# Substitutions in a minibinder against a PTS glucitol/sorbitol transporter subunit IIA

The target was the PTS glucitol/sorbitol transporter subunit IIA from an unclassified Ligilactobacillus.

Target sequence: MKAVVKEIGSDALQQGDPFLVLFEEDAAPMLRQVAVLQQFIDRTPVTLQAGKQIMIGDQEYTITFIGPVANENLITIGHTVLVFDDVPAEPRHNGIYLTPKRIPRIEPGMTITYGEE

Starting binder sequence: NPKELKLTEKQVERLDEAFLDRLVELMKDVKLEGKSLKEREKIVREILEEIKQELYKKFGDKEAVDIFFDLPFGQLSESDRVDIVAKLVKAKNQ

Predicted structure:
């Protein structure tokens, strides 16, 4: 699965927040303010799991944990929460936890590739 | 689950404003930091329900309020709702 970043909400990147919320472009107005909006250019289904990779532009991340609803939400409604932090005792149900623990540089026109080896 | 938007742009603007103002007020003294995920989900669930009931009374159009809440939250897990609420409150307080 591959998407292009189309828009970045004015409050999508908040200081101290180790996570990004992503939706497709048809997200409700309230959500657009706090999210990265993506448009899928390749919707070939992928099964994400620990050890698989997510590319954000040229920035490489490895999945450390994936929540039980994360694959379904990504495939069906294009929604995901990318977490650039350690996996807690009670992880998000829709979280994809990634290493390194660095918030990516993100801009309109970048590609996001889900499940690259 | 396709969503059919039945709200005018003006209705969405008014509901957004009323929702956000009340959300920030109810969250003013709430501290989510240090609580378990289940505790944070319960707090957010109760706050969202309280706002929903208040919007029912304020707007008198129960269907419009139901559609308004379903658009952003209807397909979100409870952990997503916690994340969204936290971001909205932080954005409004800046």

All structures and binding outcomes described here were computed, and none was measured.

## Step 1: E41->M

The substitution E41->M, in binder helix 2, was predicted to be beneficial. The glutamate had made no steady contact with the target, whereas methionine lay against target H93. Binder S79 also shifted its packing from target R92 to H93. A flexible, nonpolar side chain probably suited the face of the histidine ring better than a carboxylate did. M41 was carried into the running best.

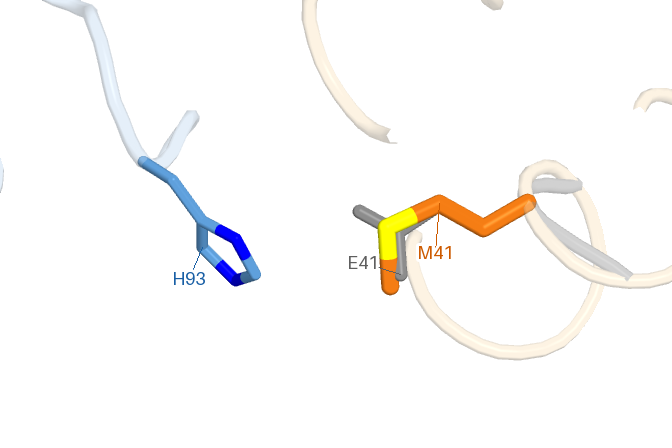
E41->M near target H93, with the old side chain in gray, the new one in orange and target residues in blue. The close-ups each come from a single predicted structure, whose polar contacts are dashed; some don't hold up in repeat predictions, and the text doesn't count them.

## Step 2: D83->V

With D83->V in helix 4, predicted affinity fell. Valine still touched target F19 and R92 but could not reproduce the aspartate's salt bridge with R92. Binder K87 also lost its salt bridge with target D17, although it gained a hydrogen bond to Q14. Nonpolar contact apparently did not make up for the missing charge pairs, and D83 was retained.

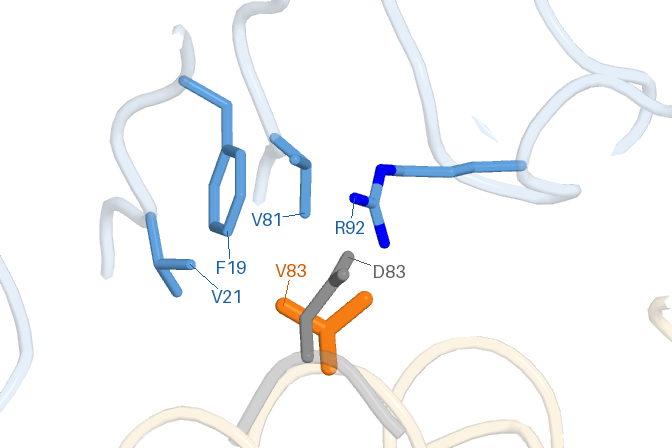
D83->V with target F19, V21, V81 and R92.

## Step 3: L37->N/K38->R

The helix 2 variant L37->N/K38->R was a poorer predicted binder than the running best. Leucine had rested against target E90 and formed a backbone hydrogen bond with it, while asparagine only grazed E90, P91 and R92. Arginine, like the lysine before it, hardly reached E90. Binder M41 and S79 also lost their hold on target H93. Losing the leucine may have loosened this whole patch, but the substitutions were not tested separately. Neither was kept.

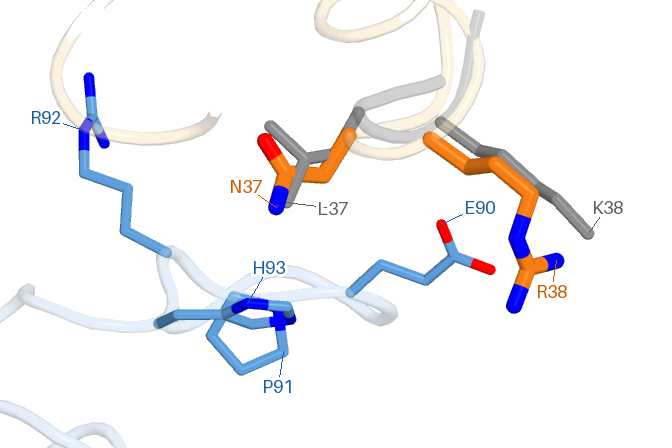
L37->N/K38->R beside target E90, P91, R92 and H93.

## Step 4: L76->V/K87->Q

Combining L76->V, in the loop before helix 4, with K87->Q in that helix was predicted to be strongly deleterious. The complex could not be modelled reliably, so only the old contacts offered clues. L76 had lain against target F23 and H79. K87 had contacted target Q14, F19, V21 and V34, hydrogen-bonded to A12 and Q14, and paired with D17. Both replacements were shorter and glutamine was uncharged, so either could have been responsible. The pair was discarded.

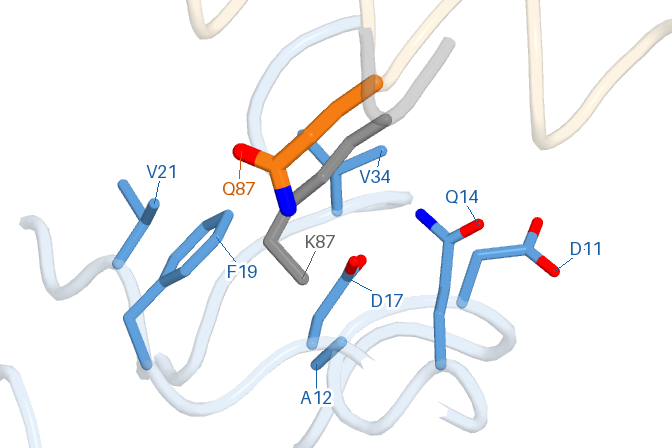
K87->Q with target A12, Q14, D17, F19, V21 and V34.

## Step 5: D80->S/K87->R

The helix 4 pair D80->S/K87->R was predicted to be neutral. Serine preserved the aspartate's hydrogen bonds to target H79 and N94, though it no longer packed against N94. Arginine kept the salt bridge with target D17 and added hydrogen bonds to the backbone of F19 and V34, but lost contact with V21. Each substitution may have mattered little, or their effects may have cancelled. The running best was unchanged.

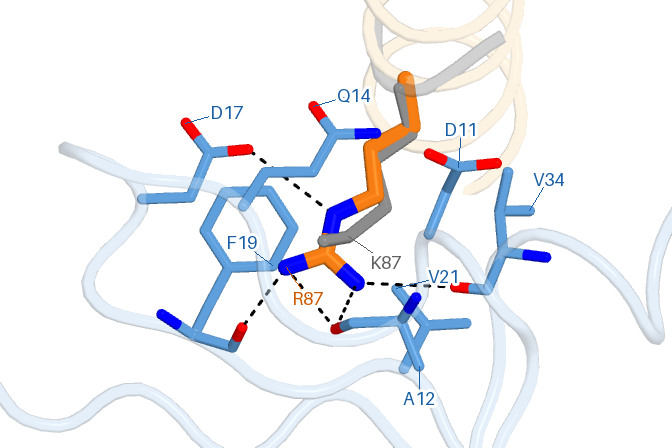
K87->R among target A12, Q14, D17, F19, V21 and V34.

## Step 6: S36->T/D80->S

S36->T/D80->S was expected to enhance affinity. In the loop before helix 2, threonine settled against target E90, which serine had only brushed. Binder S80 again maintained the hydrogen bonds to target H79 and N94, so these did not require a charge. Its neighbour S79 gained contact with target R92 and a hydrogen bond to the backbone of N94, while binder K87 gained one to the backbone of target F19. The added methyl group at 36, the smaller residue at 80, or both could have improved the fit. Both entered the running best.

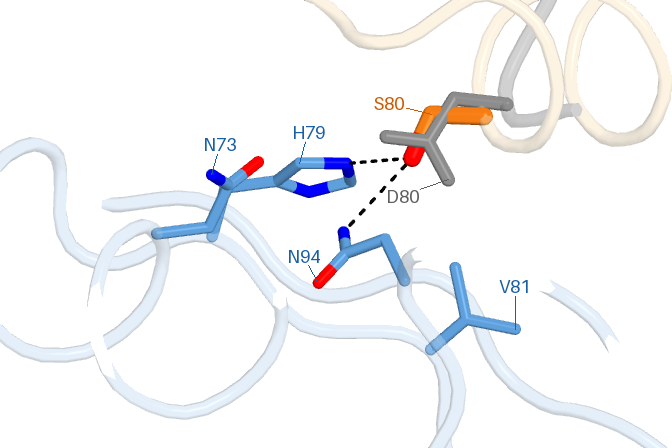
D80->S with target N73, H79, V81 and N94.

## Step 7: Q75->I/K87->R

Predicted affinity dropped with Q75->I/K87->R. Isoleucine, in the loop after helix 3, touched target I77 just as glutamine had. Arginine kept the polar contacts of binder K87 but again lost target V21. Farther away, binder L37 lost contact with target H93, and the hydrogen bond from binder S79 to the N94 backbone gave way to one with its side chain. The more visible local loss was at position 87, although this pair could not establish the cause. Neither substitution was adopted.

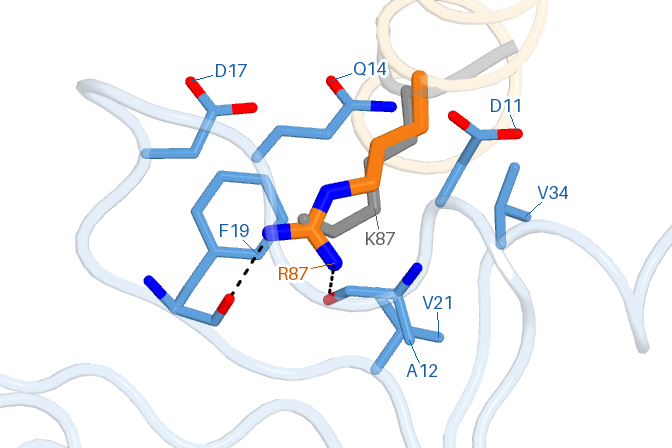
K87->R alongside target A12, Q14, D17, F19, V21 and V34.

## Step 8: D16->E/L71->I

D16->E/L71->I, in helices 1 and 3, left predicted affinity essentially unchanged. The longer glutamate reached target M30 and hydrogen-bonded to its backbone, and isoleucine firmed up a marginal contact with target A28. Binder P72 and F73 also came against M30. The contacts did not explain why these additions brought no benefit, and the running best stood.

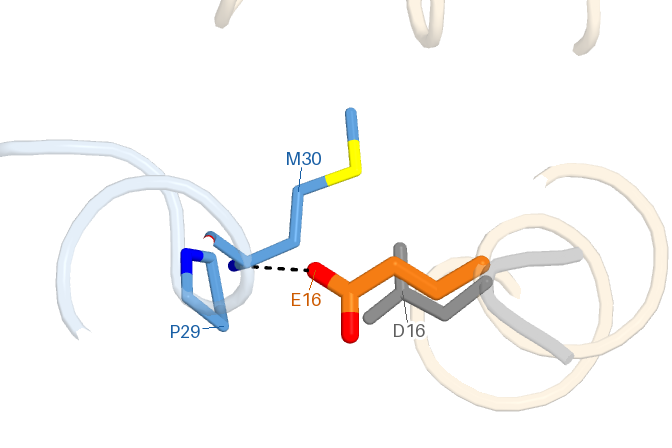
D16->E near target P29 and M30.

## Step 9: M41->E/S80->D

Restoring the original acidic residues with M41->E/S80->D was predicted to destabilize the complex greatly. Glutamate scarcely reached target H93, and binder L37 and S79 also lost their packing against that ring. Aspartate still hydrogen-bonded to target H79 and N94, but binder S79 lost its bond to the N94 backbone. Because T36 remained, it was evidently not enough to sustain the earlier gains. The result fitted the benefit of M41 in step 1 without isolating position 80. M41 and S80 were retained.

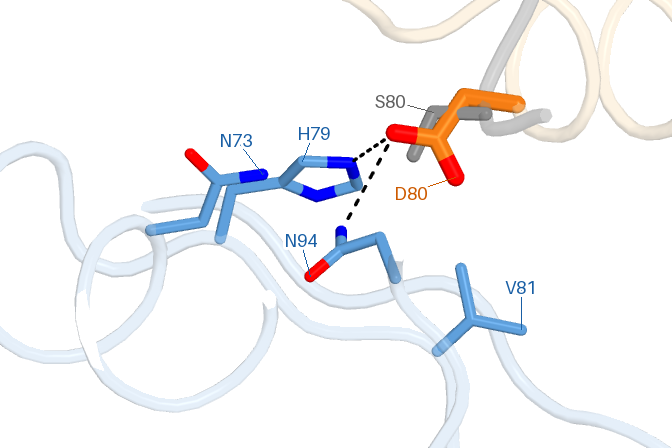
S80->D with target N73, H79, V81 and N94.

## Step 10: I84->K/K87->Y

The helix 4 variant I84->K/K87->Y was a much poorer predicted binder, and its placement on the target was uncertain. I84 had sat against the nonpolar target residues F23 and L31, where burying a lysine charge would probably be costly. Tyrosine at 87 put a bulky, neutral ring in place of the slender chain that had paired with target D17. Either change could have disrupted the interface, and both were dropped.

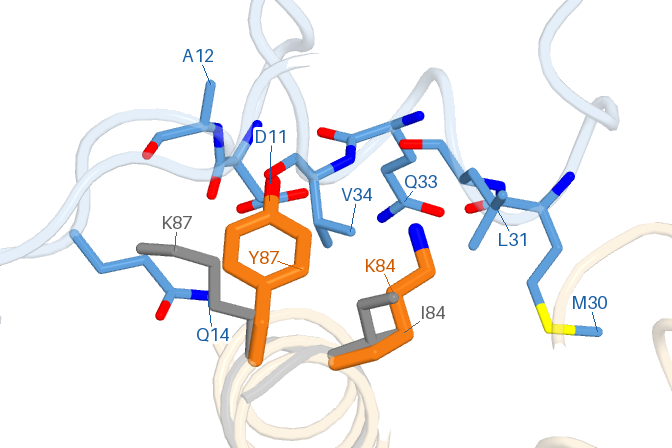
I84->K/K87->Y laid onto the earlier design's pose, with target D11, A12, Q14, M30, L31, Q33 and V34.

## Step 11: D83->Y

D83->Y was expected to reduce affinity sharply. The ring kept contact with target F19 and R92 and extended to target V81 and V83, but the salt bridge with R92 disappeared. As with valine in step 2, nonpolar contact seemed a poor exchange for the charge, and the ring's bulk may have added strain. The aspartate stayed.

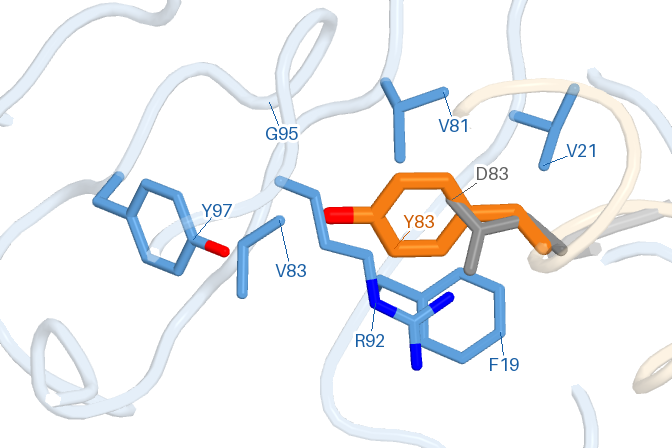
D83->Y among target F19, V21, V81, V83, R92 and Y97.

## Step 12: S79->N

At the start of helix 4, S79->N was predicted to be deleterious. Asparagine kept the hydrogen bond to the backbone of target H93 but lost the one to N94, and its packing moved from H93 to N94. Binder M41 also lost contact with H93. The small serine probably fitted this target loop more closely than the larger amide could, and it was kept.

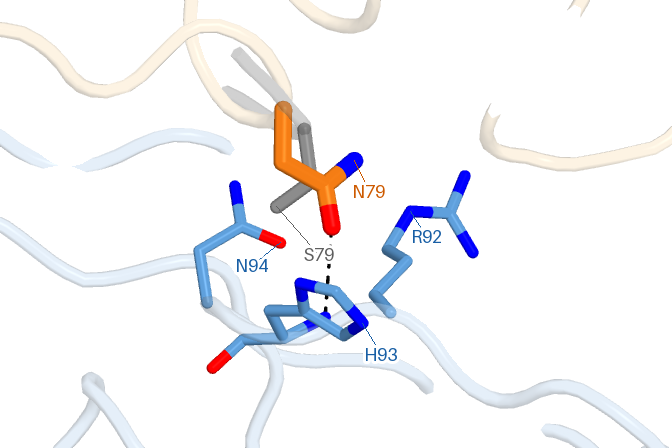
S79->N beside target R92, H93 and N94.

## Step 13: F19->R/Q75->S

F19->R/Q75->S gave a poorer predicted binder. In helix 1, arginine still touched target M30, but it placed a charge beside a nonpolar side chain. Serine at 75 made only glancing contact with target I77 and N73. Binder F68 and P72 also lost their contacts with target M30 and A28, respectively. Thinner nonpolar packing was a plausible cause, though it could not be assigned to either substitution. The running best remained as it was.

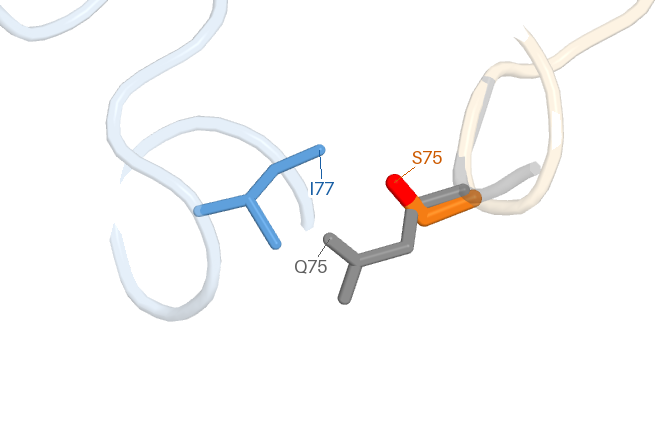
Q75->S near target I77.

## Step 14: K87->R

On its own, K87->R was predicted to destabilize the complex. Arginine retained the salt bridge with target D17 and added a hydrogen bond to the backbone of V34, but it lost V21, as in both earlier arginine variants. Binder L37 lost target H93, and binder S79 lost its bond to the N94 backbone. Positive charge was apparently insufficient, and lysine's narrower tip may have fitted better. In hindsight, arginine could account for the decline in step 7 and may have masked a benefit of S80 in step 5. K87 was retained.

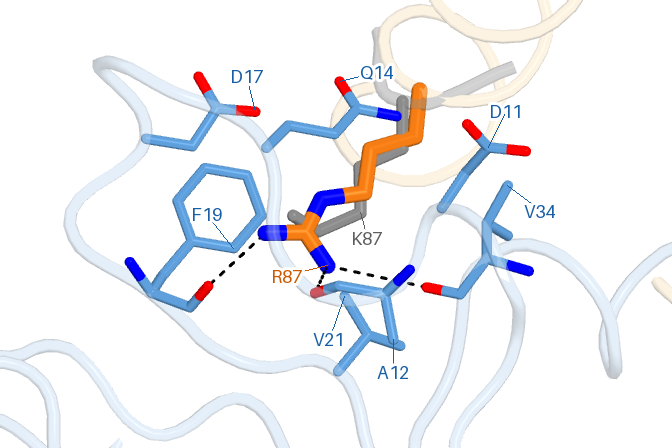
K87->R surrounded by target A12, Q14, D17, F19, V21 and V34.

## Step 15: L37->I/Q75->I

L37->I/Q75->I was predicted to have no appreciable effect. Isoleucine at 37 gave up the leucine's backbone hydrogen bond to target E90 and its contact with H93, lying against E90 and R92 instead. Isoleucine at 75 preserved the contact with target I77. Both sites seemed to tolerate a branched nonpolar residue, although opposing effects could not be excluded. Neither substitution was carried forward.

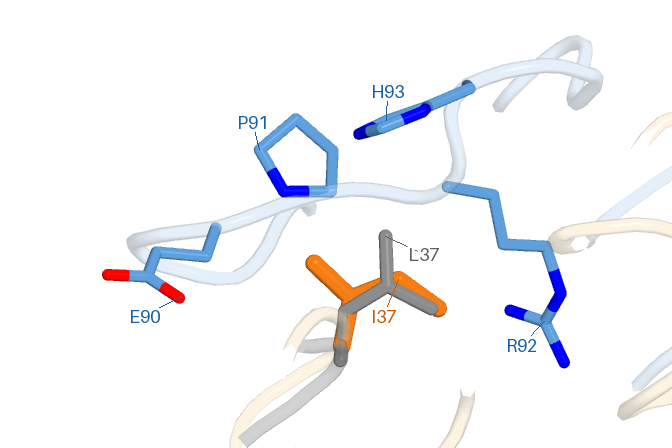
L37->I with target E90, P91, R92 and H93.

## Step 16: K38->S/P72->N

Predicted affinity rose with K38->S/P72->N. Lysine had been only loosely associated with target E90, despite their opposite charges, whereas serine hydrogen-bonded to it through both backbone and side chain. In helix 3, asparagine exchanged the proline's contacts with target A28 and L31 for one with M30, which binder F73 now also touched. A well-placed hydroxyl may have helped, as may removing a proline from the helix, but their contributions were not separated. Both joined the running best.

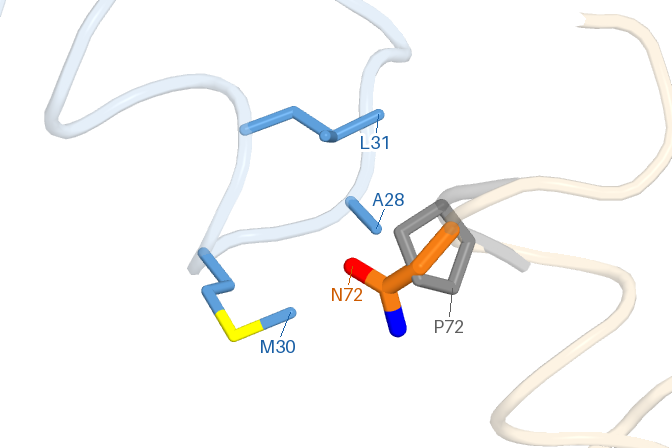
P72->N near target A28, M30 and L31.

## Step 17: D83->N/L88->V

The helix 4 pair D83->N/L88->V was expected to reduce affinity. Asparagine, similar in size to aspartate but neutral, replaced the salt bridge to target R92 with a hydrogen bond. The smaller valine still touched target M30 and V34. Binder S79 lost its contact with target R92 and its bond to the N94 backbone. The result agreed with a preference for negative charge at 83, though valine may have contributed. The pair was rejected.

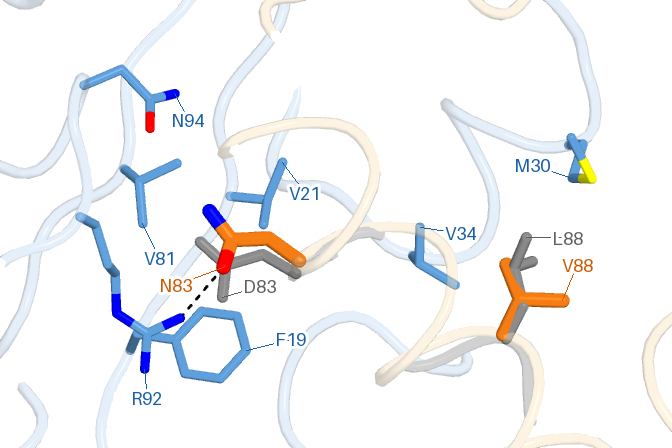
D83->N/L88->V with target F19, M30, V34, R92 and N94.

## Step 18: D83->Y/L88->V

With D83->Y/L88->V, predicted affinity fell steeply. Tyrosine contacted target F19, V81 and R92 and hydrogen-bonded to R92, but could not form the salt bridge. Valine again preserved the contacts with target M30 and V34. Binder S38 lost its backbone bond to target E90, and binder S79 suffered the same losses as in step 17. Since these two steps differed only at position 83, tyrosine appeared less suitable there than asparagine, perhaps because of its size. Neither substitution was kept.

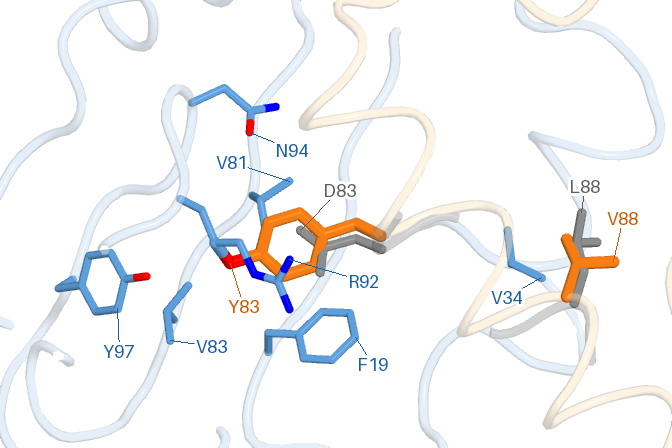
D83->Y/L88->V with target F19, V34, V81, V83, R92 and N94.

## The final design

The best design overall came from step 16 and carried S36->T/K38->S/E41->M/P72->N/D80->S. It was a far better predicted binder than the starting design, and its interface was modelled with confidence.

Final binder sequence: NPKELKLTEKQVERLDEAFLDRLVELMKDVKLEGKTLSERMKIVREILEEIKQELYKKFGDKEAVDIFFDLNFGQLSESSRVDIVAKLVKAKNQ

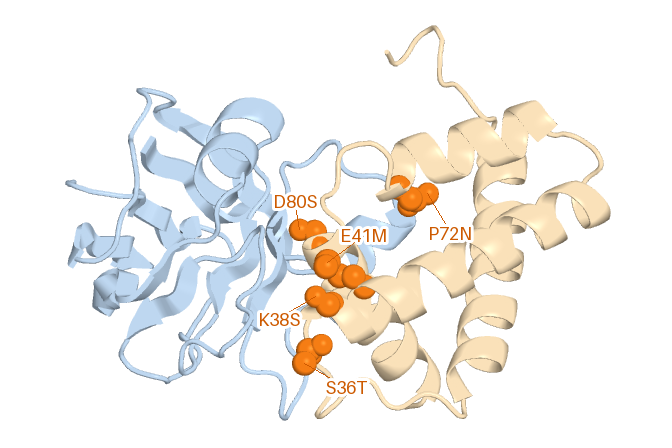
The final complex, with the target in pale blue, the binder in pale orange and the side chains that differ from the start as orange spheres.

## What the predictions favored for this target

Binder helix 4 carried most of the interface. The predictions favored a short acidic residue at 83, paired with target R92, and lysine at 87, reaching across target Q14, F19, V21 and V34. Small hydroxyl side chains suited 79, against the backbone of target H93 and N94, and probably 80, beside target H79 and N94.

Nonpolar binder residues covered the target's hydrophobic surface: L76 and I84 at F23, L88 at M30 and V34, and F19 at M30. The evidence for keeping these came only from paired substitutions. Along target E90 to H93, the predictions favored methionine at binder position 41 and were consistent with leucine or isoleucine at 37. Binder T36, S38 and N72 belonged to beneficial pairs, so their individual value remained uncertain.

The predictions argued against removing the charge at 83, especially in favor of an aromatic ring, against replacing K87 even with arginine, and against enlarging S79 to asparagine. Variants that brought a charge to 19 or 84 also fared poorly. Additional contacts alone did not reliably raise predicted affinity.